# Variants of a minibinder against a DUF306 domain-containing protein

The starting design was a helical minibinder of 66 residues, modelled against a DUF306 domain-containing protein from Pseudomonadaceae. Its fourth helix lay across target strands and their neighbouring loops.

Target sequence: MARGKTSSRCARLALVALALTLTACTSTSPPPRELAGRYELVGVVEMGSQLLLHEQGTFEAVLYYGSLDIQGRGRWAMVDGQIELSERGLRAFFDGMRLVPSGNCLLVDMDTSTGCYRRR

Starting design: QDFFERFGSREEFLRRGREFARRNGITDPRELARRGYREIMGEPPDEHEIFYAAAAFHFDRRRERR

Co-folded model of the target and the binder:
Amino acid sequence: MARGKTSSRCARLALVALALTLTACTSTSPPPRELAGRYELVGVVEMGSQLLLHEQGTFEAVLYYGSLDIQGRGRWAMVDGQIELSERGLRAFFDGMRLVPSGNCLLVDMDTSTGCYRRR
Amino acid sequence: QDFFERFGSREEFLRRGREFARRNGITDPRELARRGYREIMGEPPDEHEIFYAAAAFHFDRRRERR
Repeated sequence: MARGKTSSRCARLALVALALTLTACTSTSPPPRELAGRYELVGVVEMGSQLLLHEQGTFEAVLYYGSLDIQGRGRWAMVDGQIELSERGLRAFFDGMRLVPSGNCLLVDMDTSTGCYRRR
Repeated sequence: QDFFERFGSREEFLRRGREFARRNGITDPRELARRGYREIMGEPPDEHEIFYAAAAFHFDRRRERR
């Protein structure tokens, strides 16, 4: 819970020194607006997904596997250069999912392969 | 994450899934999840558990193809 567990709540760079009093108790920083948008998953065999990151810090997602799907909504934030999805509730599938910005992708570990949420 | 701990281990869950699939001639991970979950876990699944199980079986088969 200390600083290590607050990795998702880490303050930003040097300029944060000026804003330190403003966001001292804030658990998350505002999400970077340049990453907001719609994304489509590619690179995961037989699975598809749509991810919508809102500028206001919320997300909506669905992951398809044939006729099965799972949907989720919650919040997103930057944690150590990665996007972290947060979802409330029991069995929240997307809770804790990390996405790594890399070129045109938000990279996600899908067990056997690295998927790419590609900007739409 | 707690999904597999309830069962004891991810590997044991997958092993039983492979065995159930072999016994019943099931090749589709989704069918395996729907038909095998109760026998494997000892209780009926909800919709999230079906998805978790199906995805786990899907990736398990993909690892074996490599």

On that helix, binder Phe51 sat among target Leu63, Tyr65, Leu68, Asp69, Ile70 and Phe93, while binder His58 and Phe59 met the loop around target Met47. Helix 3 reached target Tyr65 and Leu68, and salt bridges extended to target Arg91 and Asp111. All structures and outcomes here were computed, and none was confirmed by experiment.

## Step 1: Arg30→Lys + Glu49→Lys

These mutations seemed not to matter for predicted binding. In helix 3, Lys30 lay against target Tyr65 and Leu68 as arginine had, and also reached Gly66. Binder Glu49 had only grazed target Arg91, and Lys49 found no lasting partner. The starting design remained the running best.

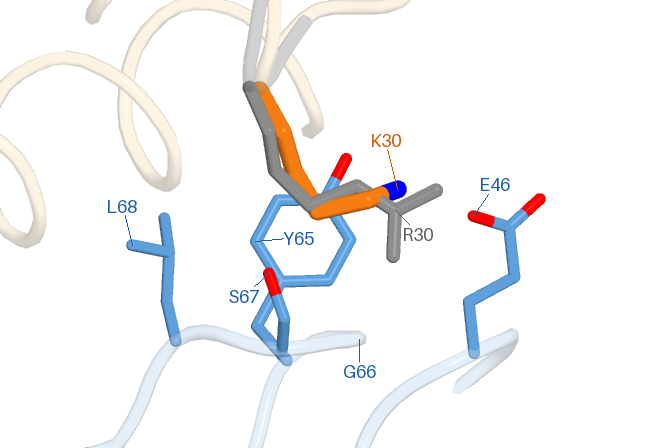
Arg30→Lys, with the old side chain gray, the new one orange, and target residues including Tyr65, Gly66 and Leu68 blue. These views use one predicted model apiece and draw its polar contacts as dashes; only those that persist from model to model count as bonds in the text.

## Step 2: Arg30→Asn

Carrying Arg30→Asn, the binder was predicted to attach less firmly. The variant could not be placed reliably, but the short, polar asparagine may have failed to replace arginine's packing against target Tyr65 and Leu68. Arg30 stayed.

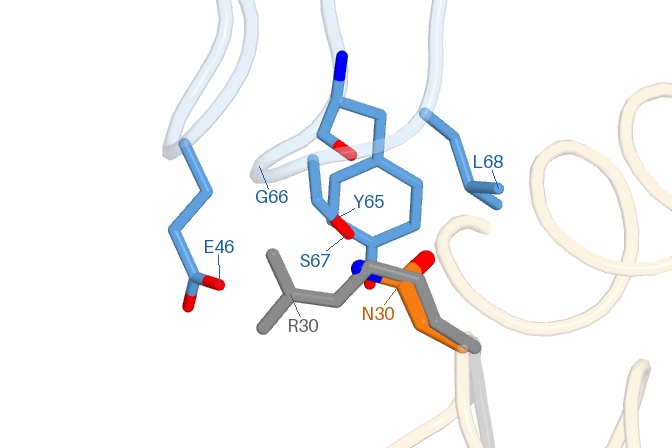
Arg30→Asn, overlaid on the earlier pose beside target Tyr65 and Leu68.

## Step 3: His48→Met

In the His48→Met variant, predicted recognition of the target was much poorer. Binder His48, early in helix 4, had rested against target Ile70 and Arg91. Its flat ring may suit that spot better than a flexible chain, although the variant gave no dependable structure to check. The mutation was dropped.

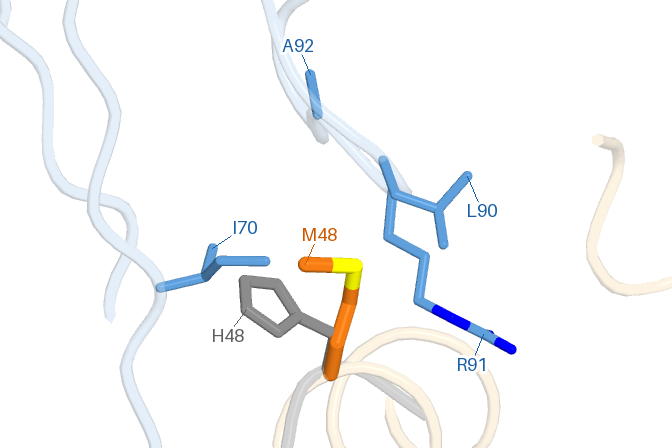
His48→Met, overlaid on the earlier pose beside target Ile70 and Arg91.

## Step 4: His58→Asp

Against the running best, the His58→Asp variant was computed to bind far more weakly. Histidine had hydrogen-bonded to target Tyr65 and the Val45 backbone while touching Glu46, Met47 and Tyr65. The variant's position was uncertain, but losing the ring and bringing a negative charge near target Glu46 were plausible costs. His58 stayed.

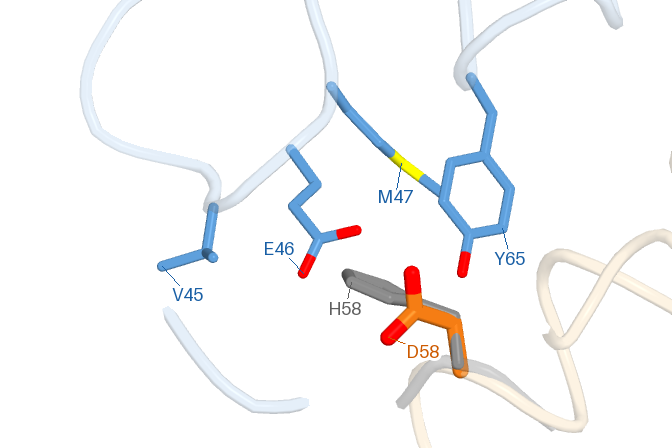
His58→Asp, overlaid on the earlier pose among target Val45, Glu46, Met47 and Tyr65.

## Step 5: Arg30→Glu + Ile50→Leu

This pair seemed to help predicted binding, and the variant became the running best. Glu30 gave up arginine's contact with target Tyr65, kept Leu68, and hydrogen-bonded to both the side chain and backbone of Ser67, natural partners for a carboxylate. Binder Leu50 touched target Leu68, as isoleucine had. The new bonds may have helped, but neither mutation was tested alone.

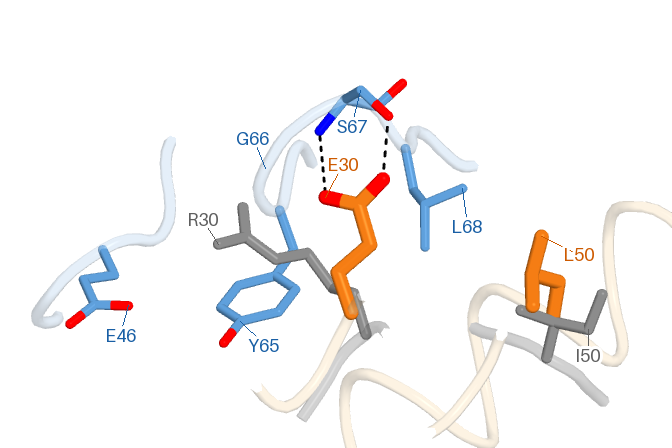
Arg30→Glu + Ile50→Leu beside target Tyr65, Ser67 and Leu68.

## Step 6: Glu30→Tyr + Phe59→Leu

With these mutations, the binder was expected to attach much less firmly. They removed the carboxylate that bonded to target Ser67 and the ring that lay against target Met47, Met110, Asp111 and Thr112. No trustworthy pose emerged, and either loss could have been responsible. Both mutations were discarded.

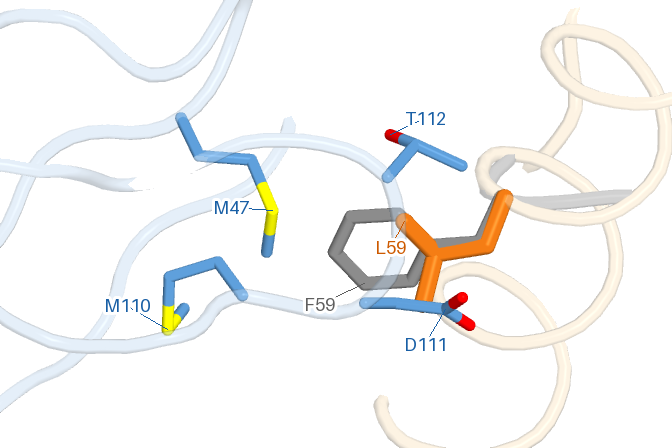
Phe59→Leu, overlaid on the earlier pose near target Met47, Met110, Asp111 and Thr112.

## Step 7: Tyr52→Ile

In the Tyr52→Ile variant, modelled recognition was better, and the mutation was carried forward. Tyrosine, in helix 4, had packed against target Phe93, whereas isoleucine only brushed Ile70 and Phe93. These contacts did not explain the gain.

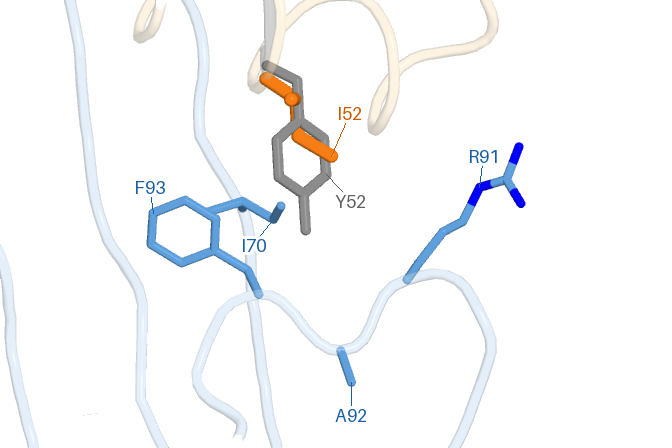
Tyr52→Ile beside target Ile70 and Phe93.

## Step 8: His58→Tyr

Compared with the running best, the His58→Tyr variant was predicted to bind far more weakly. It had no well-defined placement. The longer tyrosine may have been unable to fit among target Glu46, Met47 and Tyr65 while keeping histidine's bond to the Val45 backbone. Together with the aspartate result, this suggested a need for histidine's particular geometry. His58 was retained.

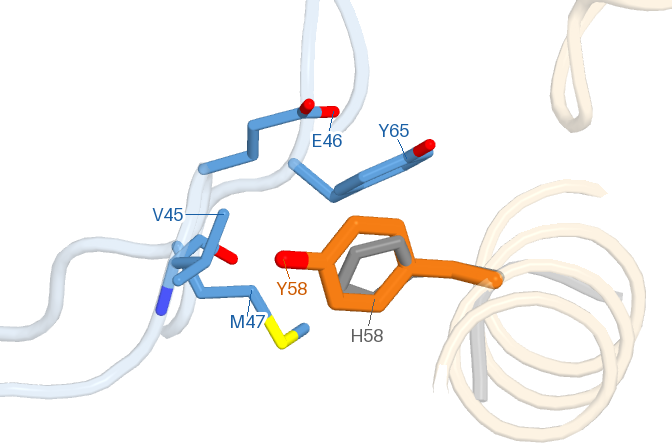
His58→Tyr, overlaid on the earlier pose among target Val45, Glu46, Met47 and Tyr65.

## Step 9: Glu30→Ile + Ala55→Ile

Together these mutations appeared to help predicted binding, giving a new running best. Ile30 traded the hydrogen bonds to target Ser67 for packing against Tyr65 and Leu68. In helix 4, Ala55 had scarcely reached target Met47, whereas Ile55 met Tyr65 and Phe93. Elsewhere, binder Phe59 picked up target Val44, and binder Arg34 lost its bond to target Ser67. The pair's added nonpolar packing probably outweighed the lost polar contacts.

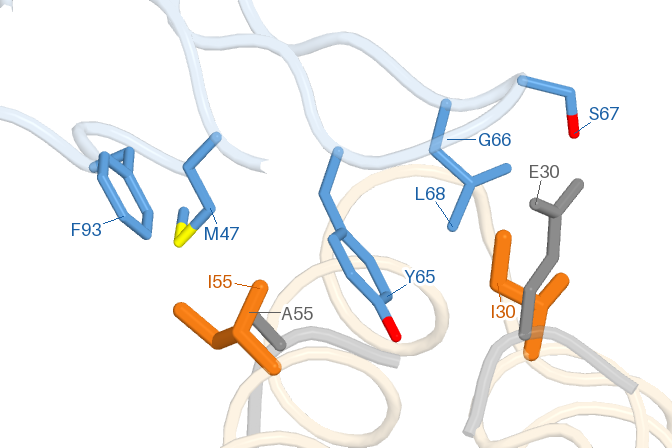
Glu30→Ile + Ala55→Ile near target Tyr65, Ser67, Leu68 and Phe93.

## Step 10: Phe51→Glu

Carrying Phe51→Glu, the binder was predicted to hold the target much less firmly. The ring had touched target Leu63, Tyr64, Tyr65, Leu68, Asp69, Ile70 and Phe93; glutamate kept only Ile70. Binder His48, Leu50 and Ala54 also lost target Ile70, Leu68 and Tyr65, respectively. A charge in this largely hydrophobic patch apparently loosened the surrounding interface, and Phe51 stayed.

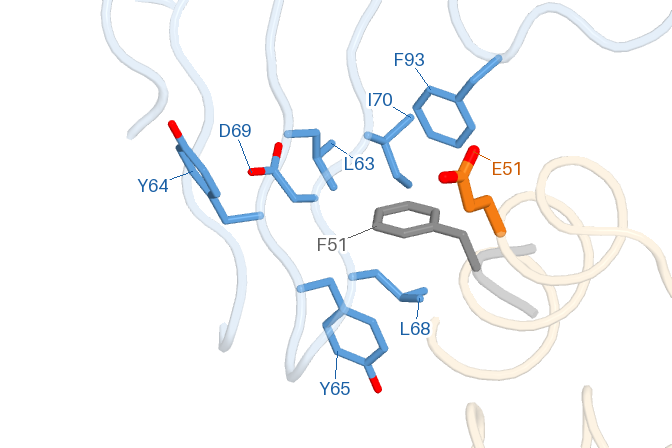
Phe51→Glu among target Leu63, Tyr65, Leu68, Ile70 and Phe93.

## Step 11: Asp46→Glu + Phe51→Leu

In this variant, computed recognition was far poorer. In the binder loop before helix 4, Glu46 preserved the salt bridge to target Arg91. Leu51, however, reached only target Leu68 and Ile70, and binder His48 lost target Ile70. Leucine was probably too small to cover the patch, though its effect was not isolated. Neither mutation was kept.

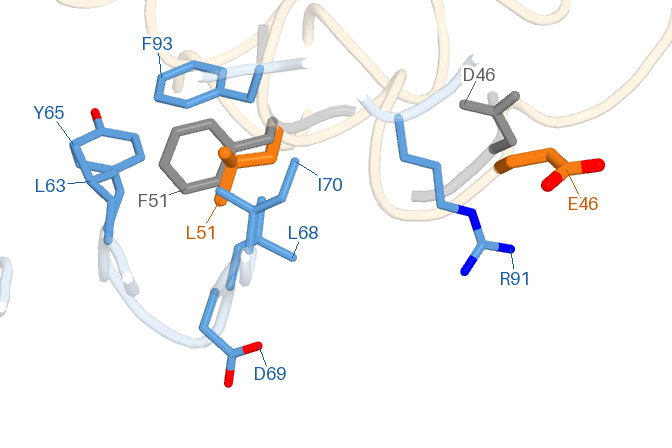
Asp46→Glu + Phe51→Leu near target Leu68, Ile70 and Arg91.

## Step 12: Asp46→Tyr + Phe51→Trp

Set against the running best, this variant was expected to bind much more weakly and was dropped. Its pose was unresolved. Tyrosine could not reproduce Asp46's salt bridge to target Arg91, and tryptophan may have been too bulky for the space Phe51 occupied.

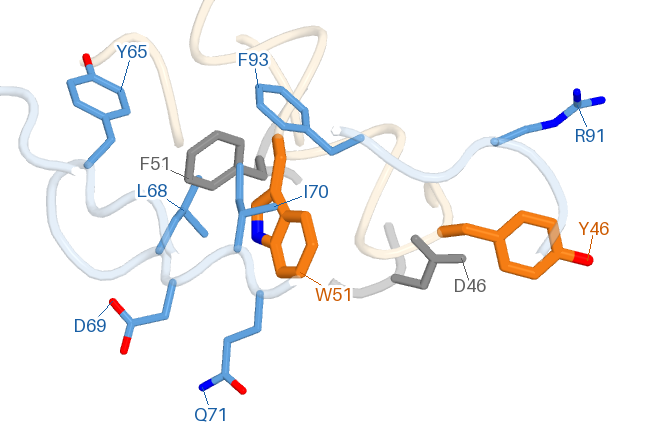
Asp46→Tyr + Phe51→Trp near target Tyr65, Ile70, Arg91 and Phe93.

## Step 13: Ile30→Arg + Glu49→Ala

This pair seemed to hurt predicted binding greatly and was not kept. Arg30 still touched target Tyr65 and Leu68 and added a salt bridge to Glu46, while binder Arg34 regained its bond to target Ser67. However, Ala49 lost the salt bridge that Glu49 by then made with target Arg91, and binder Ile55 left target Phe93. Those losses may have outweighed the gains.

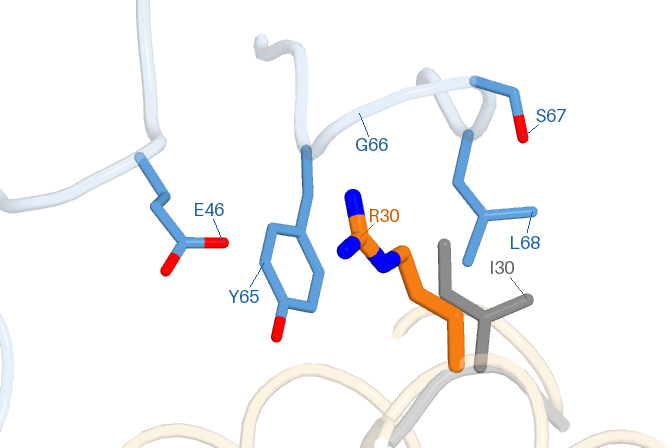
Ile30→Arg beside target Glu46, Tyr65 and Leu68.

## Step 14: His48→Tyr + Phe51→Tyr

With both tyrosines, the binder was predicted to attach less firmly, so the running best stood. Tyr48 kept target Ile70 and Arg91 and added Phe93. Tyr51 retained phenylalanine's partners except target Tyr64 and hydrogen-bonded to the Leu63 backbone. The contacts offered no clear reason for the decline.

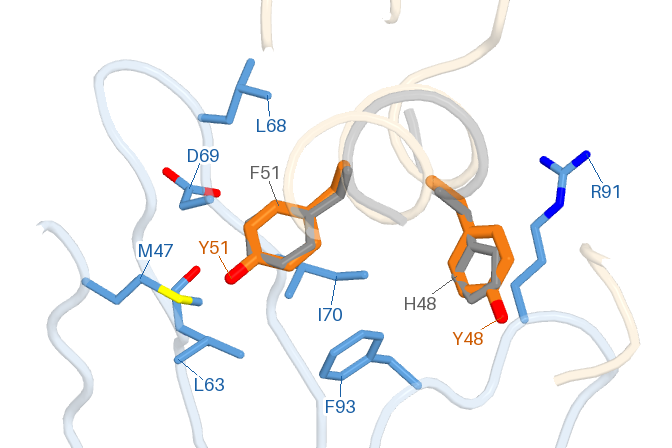
His48→Tyr + Phe51→Tyr among target Leu63, Ile70, Arg91 and Phe93.

## Step 15: Glu47→Tyr + Phe59→Leu

Modelled recognition was much poorer in this variant, which was set aside. It could not be positioned with confidence. Removing binder Glu47 might have eased repulsion from target Asp69, but Phe59's ring, spanning target Val44, Met47 and Met110 through Thr112, went too. As in step 6, Leu59 was a suspect without having been tested alone.

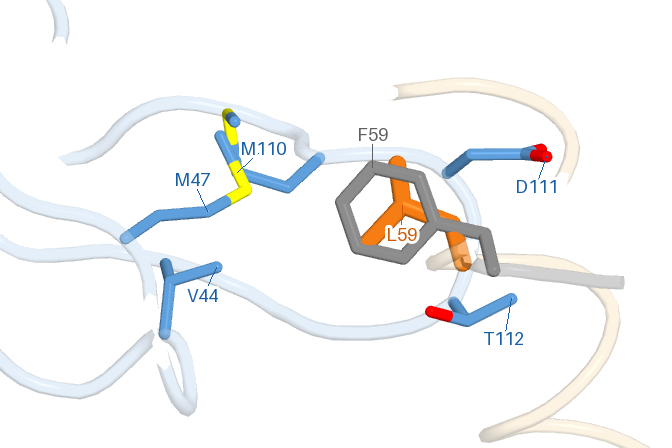
Phe59→Leu near target Val44, Met47 and Met110.

## Step 16: His48→Leu + Phe59→Lys

Relative to the running best, this variant was computed to bind far more weakly and was discarded. Leu48 kept target Ile70 and Arg91 and added Phe93. Lys59 formed a salt bridge with target Asp111 and still touched Thr112, but lost Val44, Met47 and Met110. Binder Pro29 and Ile55 lost target Tyr65 and Phe93, respectively, and binder His58 lost its bond to target Val45. The charge pair apparently could not compensate.

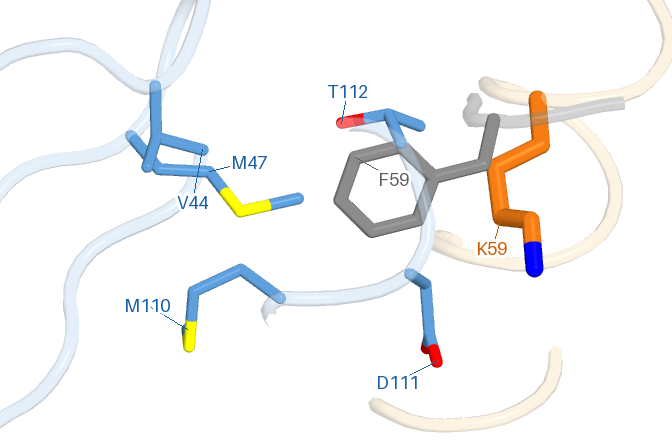
Phe59→Lys near target Val44, Met47, Met110 and Asp111.

## Arg30→Ile + Ile50→Leu + Tyr52→Ile + Ala55→Ile

The best design overall came from step 9 and included Leu50 and Ile52 from steps 5 and 7. Its predicted binding was far better than the starting design's, and its interface was modelled with confidence.

Final design: QDFFERFGSREEFLRRGREFARRNGITDPIELARRGYREIMGEPPDEHELFIAAIAFHFDRRRERR

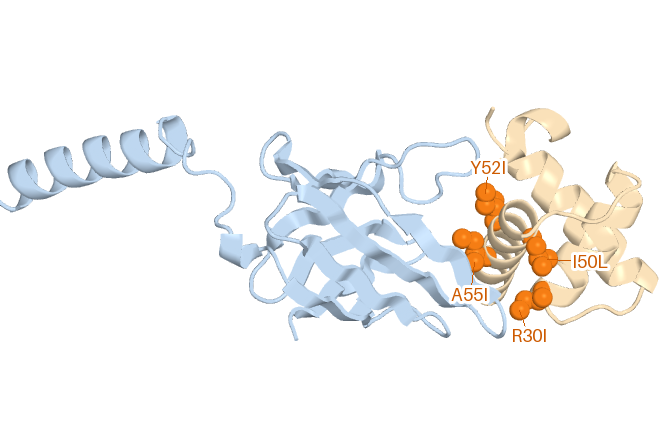
The final complex, with the target pale blue, the binder pale orange, and side chains that differ from the start as orange spheres.

## What this target wants from a binder

The predictions favored an interface carried by helix 4: phenylalanine at 51 on the target's hydrophobic strand patch, histidine at 58 bonding to the target's Val45 backbone, phenylalanine at 59 against target Met47 and Met110, and histidine at 48 beside target Ile70 and Arg91.

Around these, they favored branched nonpolar side chains at binder positions 30, 50, 52 and 55, covering target Tyr65, Leu68 and Phe93, although only Ile52's benefit was isolated. The preferred design also paired binder Asp46 and Glu49 with target Arg91, and binder Arg10 and Arg63 with target Asp111.

The predictions argued against a negative charge at 51, methionine at 48, asparagine at 30, and aspartate or tyrosine at 58. Every paired change that replaced Phe51 or Phe59 also fared worse, even when it added a hydrogen bond or salt bridge.